# Side-chain requirements at a nanobody–neocarzinostatin interface

## The starting interface

The starting design is a nanobody that rests its complementarity-determining regions (CDRs) on the strands and loops of neocarzinostatin.

Target sequence: MVPISIIRNRVAKVAVGSAAVLGLAVGFQTPAVAAAPTATVTPSSGLSDGTVVKVAGAGLQAGTAYDVGQCAWVDTGVLACNPADFSSVTADANGSASTSLTVRRSFEGFLFDGTRWGTVDCTTAACQVGLSDAAGNGPEGVAISFN

Starting nanobody: QVQLVETGGGLVQPGGSLRLSCTASGFLFAFFDMNWVRQAPGKGLEWLSGIESVEGTTYYADSVKGRFTISRDNAKNTLYLQMNSLQPDDTAVYFCAKSTPTRGRRFGDLDGLDYWGQGTQVTVSS

Structure prediction before any mutation:
Amino acid sequence: MVPISIIRNRVAKVAVGSAAVLGLAVGFQTPAVAAAPTATVTPSSGLSDGTVVKVAGAGLQAGTAYDVGQCAWVDTGVLACNPADFSSVTADANGSASTSLTVRRSFEGFLFDGTRWGTVDCTTAACQVGLSDAAGNGPEGVAISFN
Amino acid sequence: QVQLVETGGGLVQPGGSLRLSCTASGFLFAFFDMNWVRQAPGKGLEWLSGIESVEGTTYYADSVKGRFTISRDNAKNTLYLQMNSLQPDDTAVYFCAKSTPTRGRRFGDLDGLDYWGQGTQVTVSS
């Protein structure tokens, strides 16, 4: 199964500029586009350190493996993640996936290349949970918050 | 898709050395434990060595401890196996394998390996 690397990691803030066109604007340079993938995390607020949450994805690329983990934006364009609790799930034929993930109020953060960032404190940092294929594509991360 | 490609195999004399490489793609390489496994002719699979994600703690089967060294370069998405003091019974196909992200799983369990390379042949013969 070949993952579909949708070139669009960012909101089509641009294509959007294609107006009523906007109703369809995004598609003018591209073939027909499937609905954007989505993620949910349950629960996503009021969390305690060590809570196990359910992570579900929809609109995923069938048969593609997704890495599931907790990350935070720690600088402009810099995402630091907790590899110690990462999980993995393969999207089914309907593009759906569900798995569990243990979330931490604080964790030792690492960049995708394995570089150590330092301690991330999710009571102050913008922490999220997400699903990502090998190319870094996937639904937008779901914000999470701790007590 | 996950791909693991081993290189560096070949023919070597007893007592010699080889360095195997495994180039990974299709997953966040730095975040997963990696392993080397071999299969000698007519034999079953034998786990040889493992290395943890990011921090890189290493583990070895008794049969290779002291002779083989596992390492990783996360910037290059590459796993290595340095093999020294090779003997004829090291002759095998050598595989690179990715661990499943199951917490608590110990190294040495072949059931915990979810993706495998195609292997590279190492032949130790005079």
């Amino acid at each position: 199964m070949v993952p579909i690397s949708i070139i669009r990691n960012r909101v089509a803030k641009v294509a959007v500029g294609s107006a009523a066109v906007l109703g369809l604007a995004v598609g003018f340079q591209t073939p027909a586009v499937a609905a954007a993938p989505t993620a949910t995390v349950t629960p996503s607020s009021g969390l305690s350190d060590g809570t196990v949450v359910k992570v579900a994805g929809a609109g995923l690329q069938a048969g593609t493996a997704y890495d599931v983990g907790q990350c935070a934006w720690v600088d402009t364009g810099v995402l630091a993640c907790n590899p110690a609790d990462f999980s993995s799930v393969t999207a089914d034929a309907n593009g759906s996936a569900s798995t569990s993930l243990t979330v931490r109020r604080s964790f030792e953060g690492f960049l995708f290349d394995g570089t150590r960032w330092g301690t991330v404190d999710c009571t102050t940092a913008a922490c999220q949970v997400g699903l990502s294929d090998a190319a870094g594509n996937g639904p937008e991360g779901v914000a999470i918050s701790f007590n | 898709q996950v791909q693991l490609v081993e290189t560096g195999g070949g023919l070597v004399q007893p007592g010699g050395s080889l360095r195997l490489s495994c180039t990974a793609s299709g997953f966040l390489f730095a975040f997963f434990d990696m392993n080397w496994v071999r299969q000698a002719p007519g034999k079953g699979l034998e786990w040889l060595s493992g290395i943890e994600s990011v921090e890189g703690t290493t583990y070895y089967a008794d049969s290779v401890k002291g002779r083989f060294t596992i390492s990783r370069d996360n910037a290059k998405n590459t796993l290595y196996l340095q093999m020294n003091s090779l003997q004829p019974d090291d002759t095998a196909v050598y595989f690179c394998a990715k661990s499943t992200p199951t917490r608590g799983r110990r190294f040495g369990d072949l059931d915990g390996l979810d993706y495998w390379g195609q292997g590279t042949q190492v032949t130790v013969s005079s």

Residues are numbered sequentially along each chain, without an antibody scheme. In CDR1, F31 lies against target C81, P83, F86, F110, L111 and F112, while L28 meets target F86 and F112, and F32 meets target D67. V54 in CDR2 covers target P83 and F110, and P101 in CDR3 reaches target S87 and S88. All structures and effects described here are predictions, untested by experiment.

## The CDR loops around target P83, F86 and F110

The first variant combines F32E, at the contact with target D67, and T102S, at a position with no stable contact. It is favored by the calculation and becomes the best design so far. The binder shifts: S102 grazes target A84 to S87, binder E55 gains target F110, and binder P101 loses target S87. E32 lies near the like charge of target D67, so the gain may come despite this substitution.

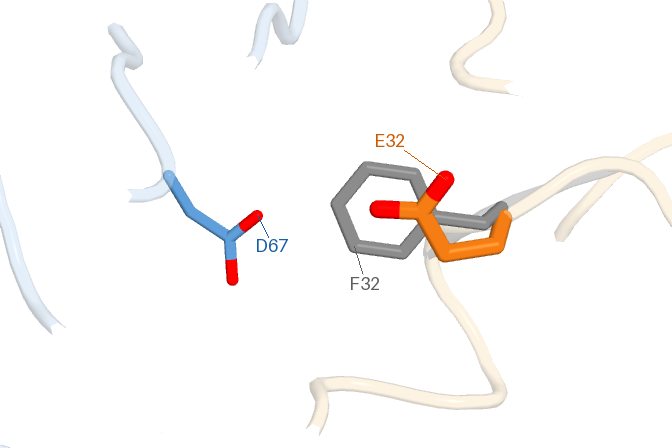
F32E beside target D67, with the old binder laid onto the new pose, the old side chain gray, the new one orange and target residues blue. In every panel, a dashed line is a polar contact in that particular model; the description keeps to bonds found in a majority of the models.

V54L enlarges the side chain on target P83 and F110, and S102G removes the one grazing target A84 to S87. The calculation strongly disfavors the pair. L54 keeps valine's partners, but the pose moves, G102 makes no stable contact, and binder E55 loses its packing against target F110. Extra bulk or a more flexible CDR3 could be responsible.

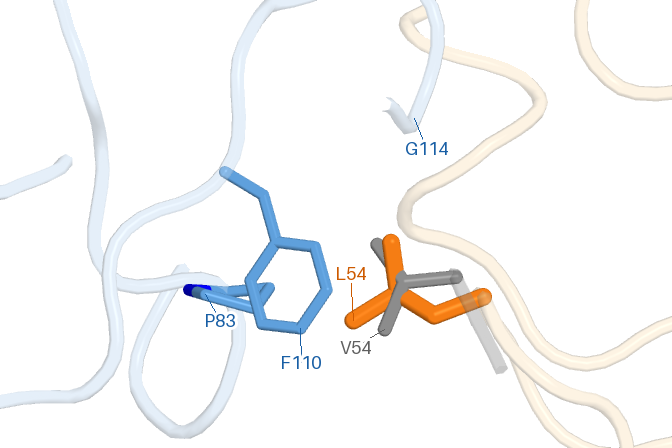
V54L with target P83, F110 and G114.

V54L is next paired with F31V, which replaces the ring lying among target F86, F110 and F112. This variant is expected to reduce affinity greatly. No reliable binding mode emerges, plausibly because valine cannot fill the space the ring occupies.

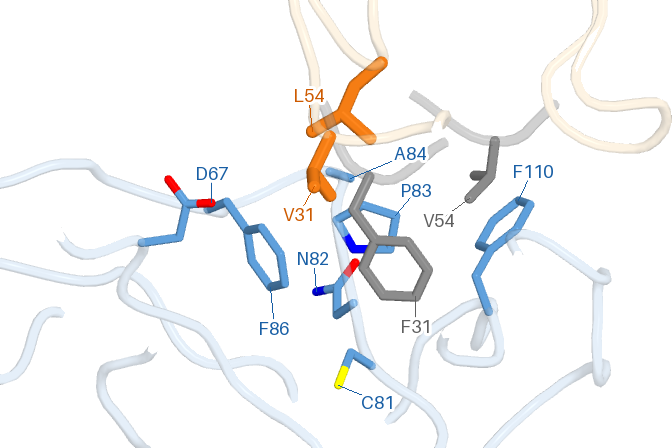
F31V and V54L with target residues including P83, F86 and F110.

P101L and Y115S alter CDR3 residues that have no stable target contact in the best design so far. Predicted affinity is essentially unchanged, and neither is retained. In a shifted pose, L101 lies against target F86, S87 and S88, while S115 stays unengaged. Added contact evidently need not bring a net gain.

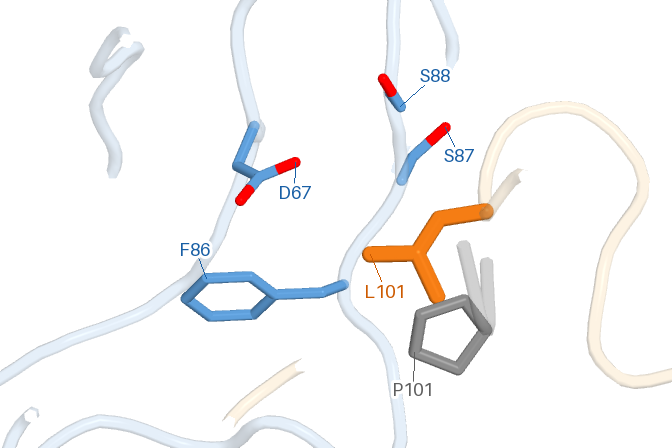
P101L near target F86, S87 and S88, with the old binder laid onto the new pose.

F31W and V54W put tryptophan at two binder positions that share target P83 and F110. Together they are strongly disfavored, and the binder cannot be placed with confidence. The patch may lack room for both indole rings.

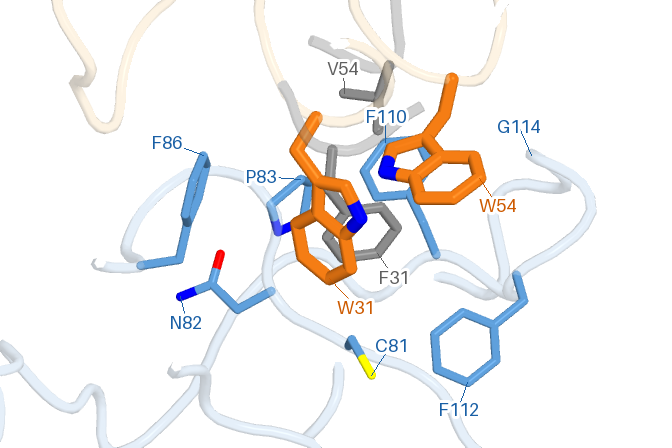
F31W and V54W with target P83, F86, F110 and F112.

E55G removes a glutamate that leans on target F110 and forms a salt bridge with target R116, while T100R replaces a threonine skimming target F86 and S87. A large loss of affinity is predicted. The pose is uncertain, so the lost ion pair and the bulky arginine remain only candidate causes.

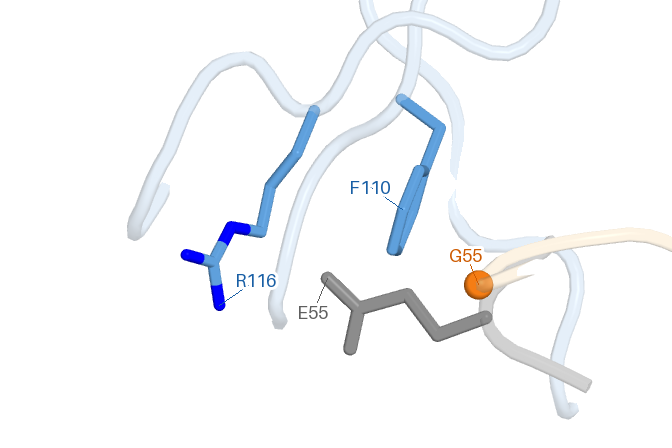
E55G with target F110 and R116.

V54Y brings an aromatic ring to the contact with target P83 and F110, and P101V changes a currently unengaged proline. The calculation disfavors this variant heavily and finds no dependable pose. As with leucine and tryptophan, the result suggests limited space at binder position 54.

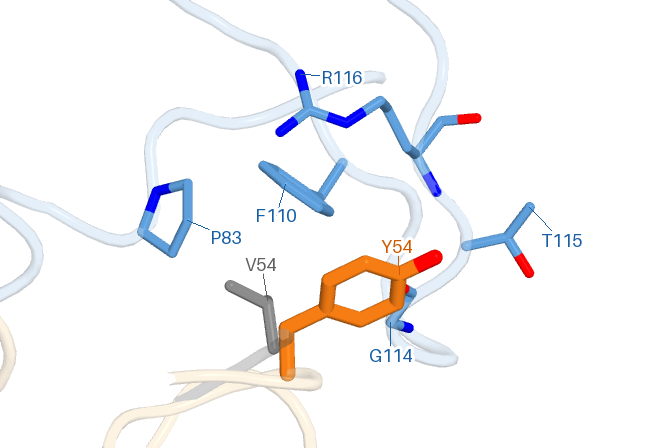
V54Y near target P83, F110 and R116, with the variant laid onto the earlier design's pose.

## The rim: target F112, D67, the P83 backbone and R116

L28V shortens the side chain on target F86 and F112, and A30K lengthens one that brushes target F112, D113 and G114. Affinity is expected to fall sharply. No trustworthy pose is available, but valine may reach too little of the aromatic surface, or lysine may crowd the target loop.

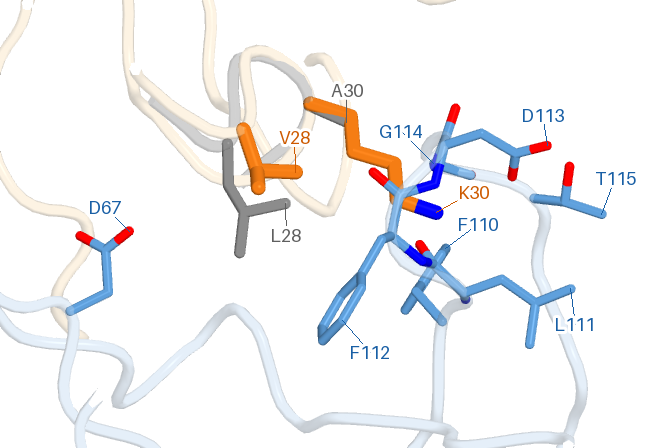
L28V and A30K near target F112, D113 and G114, with the variant laid onto the earlier design's pose.

L28I reshapes the same leucine, while S53K replaces a serine in marginal contact with target P83. The calculation favors this variant, and it becomes the best design so far. In the adjusted pose, I28 contacts target D67 and F112 and makes a backbone hydrogen bond to that aspartate. K53 lies along target P83 and hydrogen-bonds to its backbone. Binder R103 also gains a salt bridge with target D85, although it approaches the like charge of target R104. These new polar bonds probably help secure the edges of the hydrophobic patch.

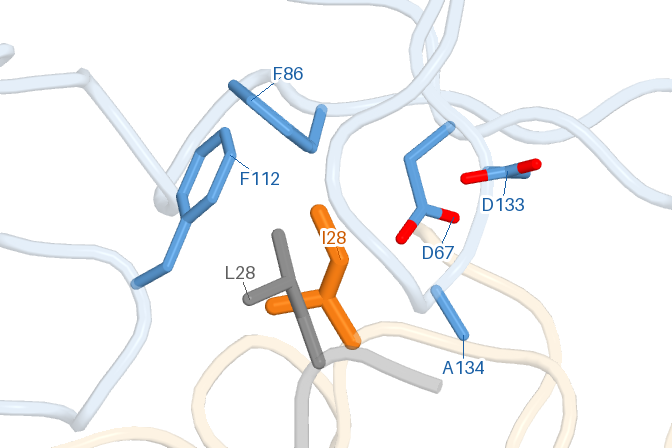
L28I with target D67, F86 and F112.

K53S and S102T restore starting residues, the first at the bond to target P83 and the second at a position now out of stable contact. The reversion is expected to reduce affinity. S53 only grazes target P83 and T102 remains unengaged, which points to the lysine's lost interactions as the likelier cause.

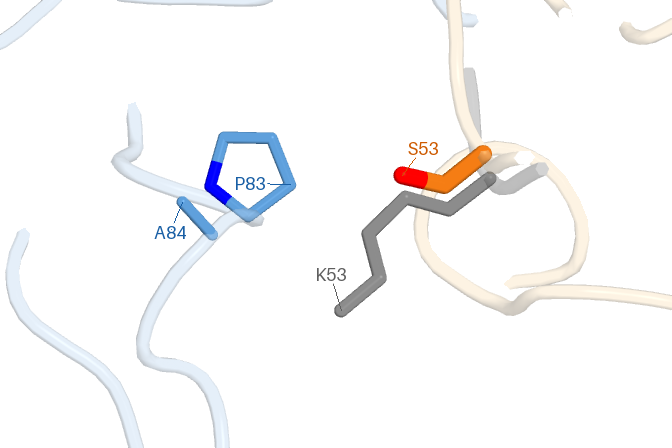
K53S with target P83 and A84.

E32D shortens the acid near target D67, and E55I replaces the glutamate engaging target F110 and R116. This combination is disfavored by the calculation. The binder moves, and neither new residue holds a contact. Any relief of repulsion seems outweighed by losing the salt bridge and packing of binder E55.

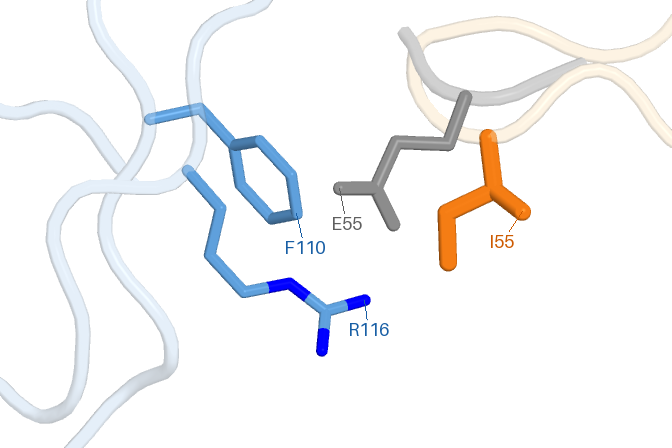
E55I with target F110 and R116.

I28T makes the residue on target D67 and F112 polar, while E55D shortens the partner of target F110 and R116. Predicted affinity drops. In a shifted pose, T28 hydrogen-bonds to target D67 but leaves target F112, and D55 holds neither former partner. Charge alone appears insufficient at binder position 55 without glutamate's reach.

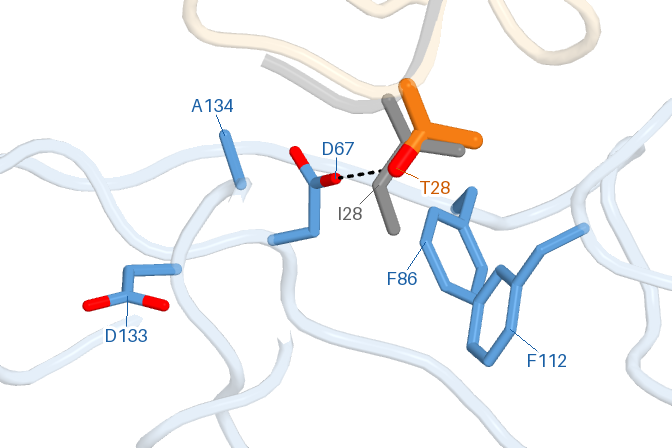
I28T with target D67, F86 and F112.

## The aromatic patch and the acidic target residues D67 and D85

F31I replaces the ring at the center of the target's aromatic patch, and V54N puts an amide at the contact with target P83 and F110. The variant is strongly disfavored and yields no credible pose. A branched aliphatic residue and a polar one probably match this surface poorly, though their effects cannot be separated.

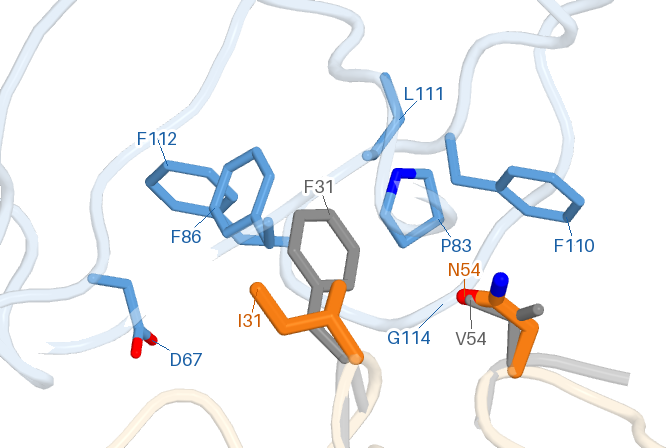
F31I and V54N near target P83, F86, F110 and F112, with the variant laid onto the earlier design's pose.

E32F returns phenylalanine in place of the acid beside target D67, and D114E lengthens a binder residue with no stable contact. The pair is expected to enhance affinity and is carried into the best design so far. F32 rests against target D67 and F86, while E114 just reaches target S88. Exchanging charge repulsion for aromatic packing is the likely benefit, which would suggest that the first variant owed its gain to T102S or the accompanying shift.

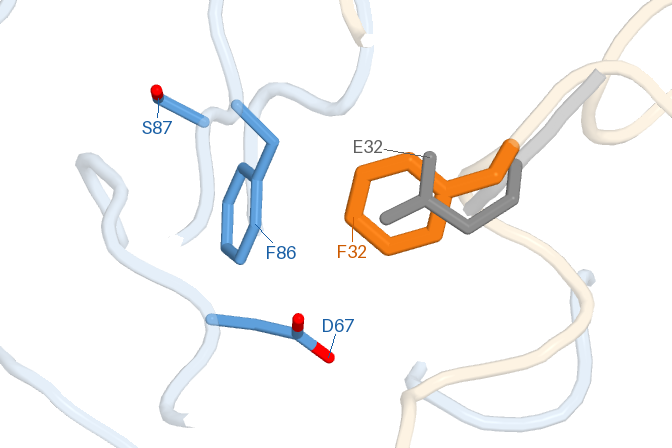
E32F with target D67, F86 and S87.

I28L restores leucine at the contact with target D67 and F112, and R103F replaces the arginine paired with target D85 near target R104. The calculation disfavors this variant by a wide margin. L28 keeps the isoleucine's interactions and adds target F86, whereas F103 finds no stable partner. The lost salt bridge is therefore the more plausible cause.

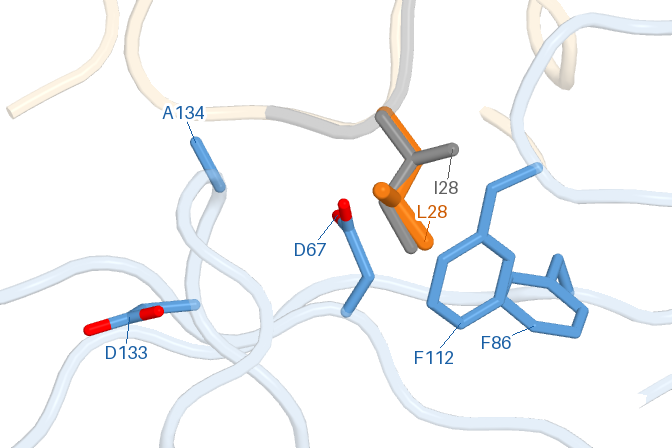
I28L with target D67, F86 and F112.

## The interface as a whole

The best design overall is the variant that introduces E32F and D114E. It differs from the start by L28I, S53K, T102S and D114E, is strongly favored over it, and has a confidently predicted interface.

Final nanobody: QVQLVETGGGLVQPGGSLRLSCTASGFIFAFFDMNWVRQAPGKGLEWLSGIEKVEGTTYYADSVKGRFTISRDNAKNTLYLQMNSLQPDDTAVYFCAKSTPSRGRRFGDLDGLEYWGQGTQVTVSS

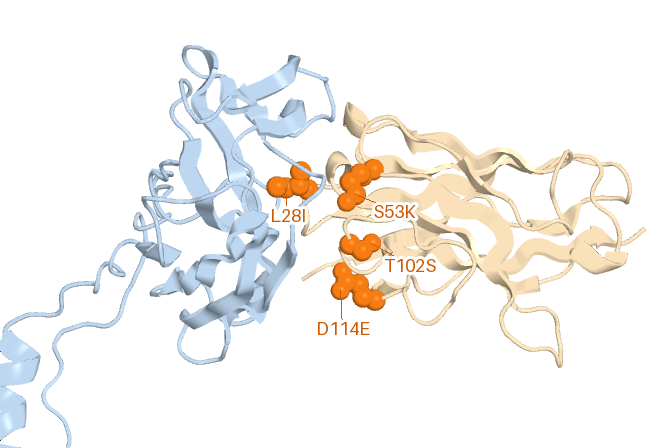
The final complex, with the target pale blue, the binder pale orange and side chains that differ from the start as orange spheres.

The predictions favor a closely fitted hydrophobic center bordered by polar bonds, although paired substitutions leave each position's contribution an inference. At the center, they prefer phenylalanine at binder position 31, against target F86, F110 and F112, and a compact valine at 54, against target P83 and F110. Nonpolar binder residues I28 and F32 extend this surface toward target D67. Around it, long charged side chains are favored: binder K53 for the backbone of target P83, binder E55 for target R116, and binder R103 for target D85.

The calculations argue against resizing binder F31, making position 54 larger or polar, and shortening or neutralizing the charged border residues. An acid at binder position 32, facing target D67, is probably also best avoided.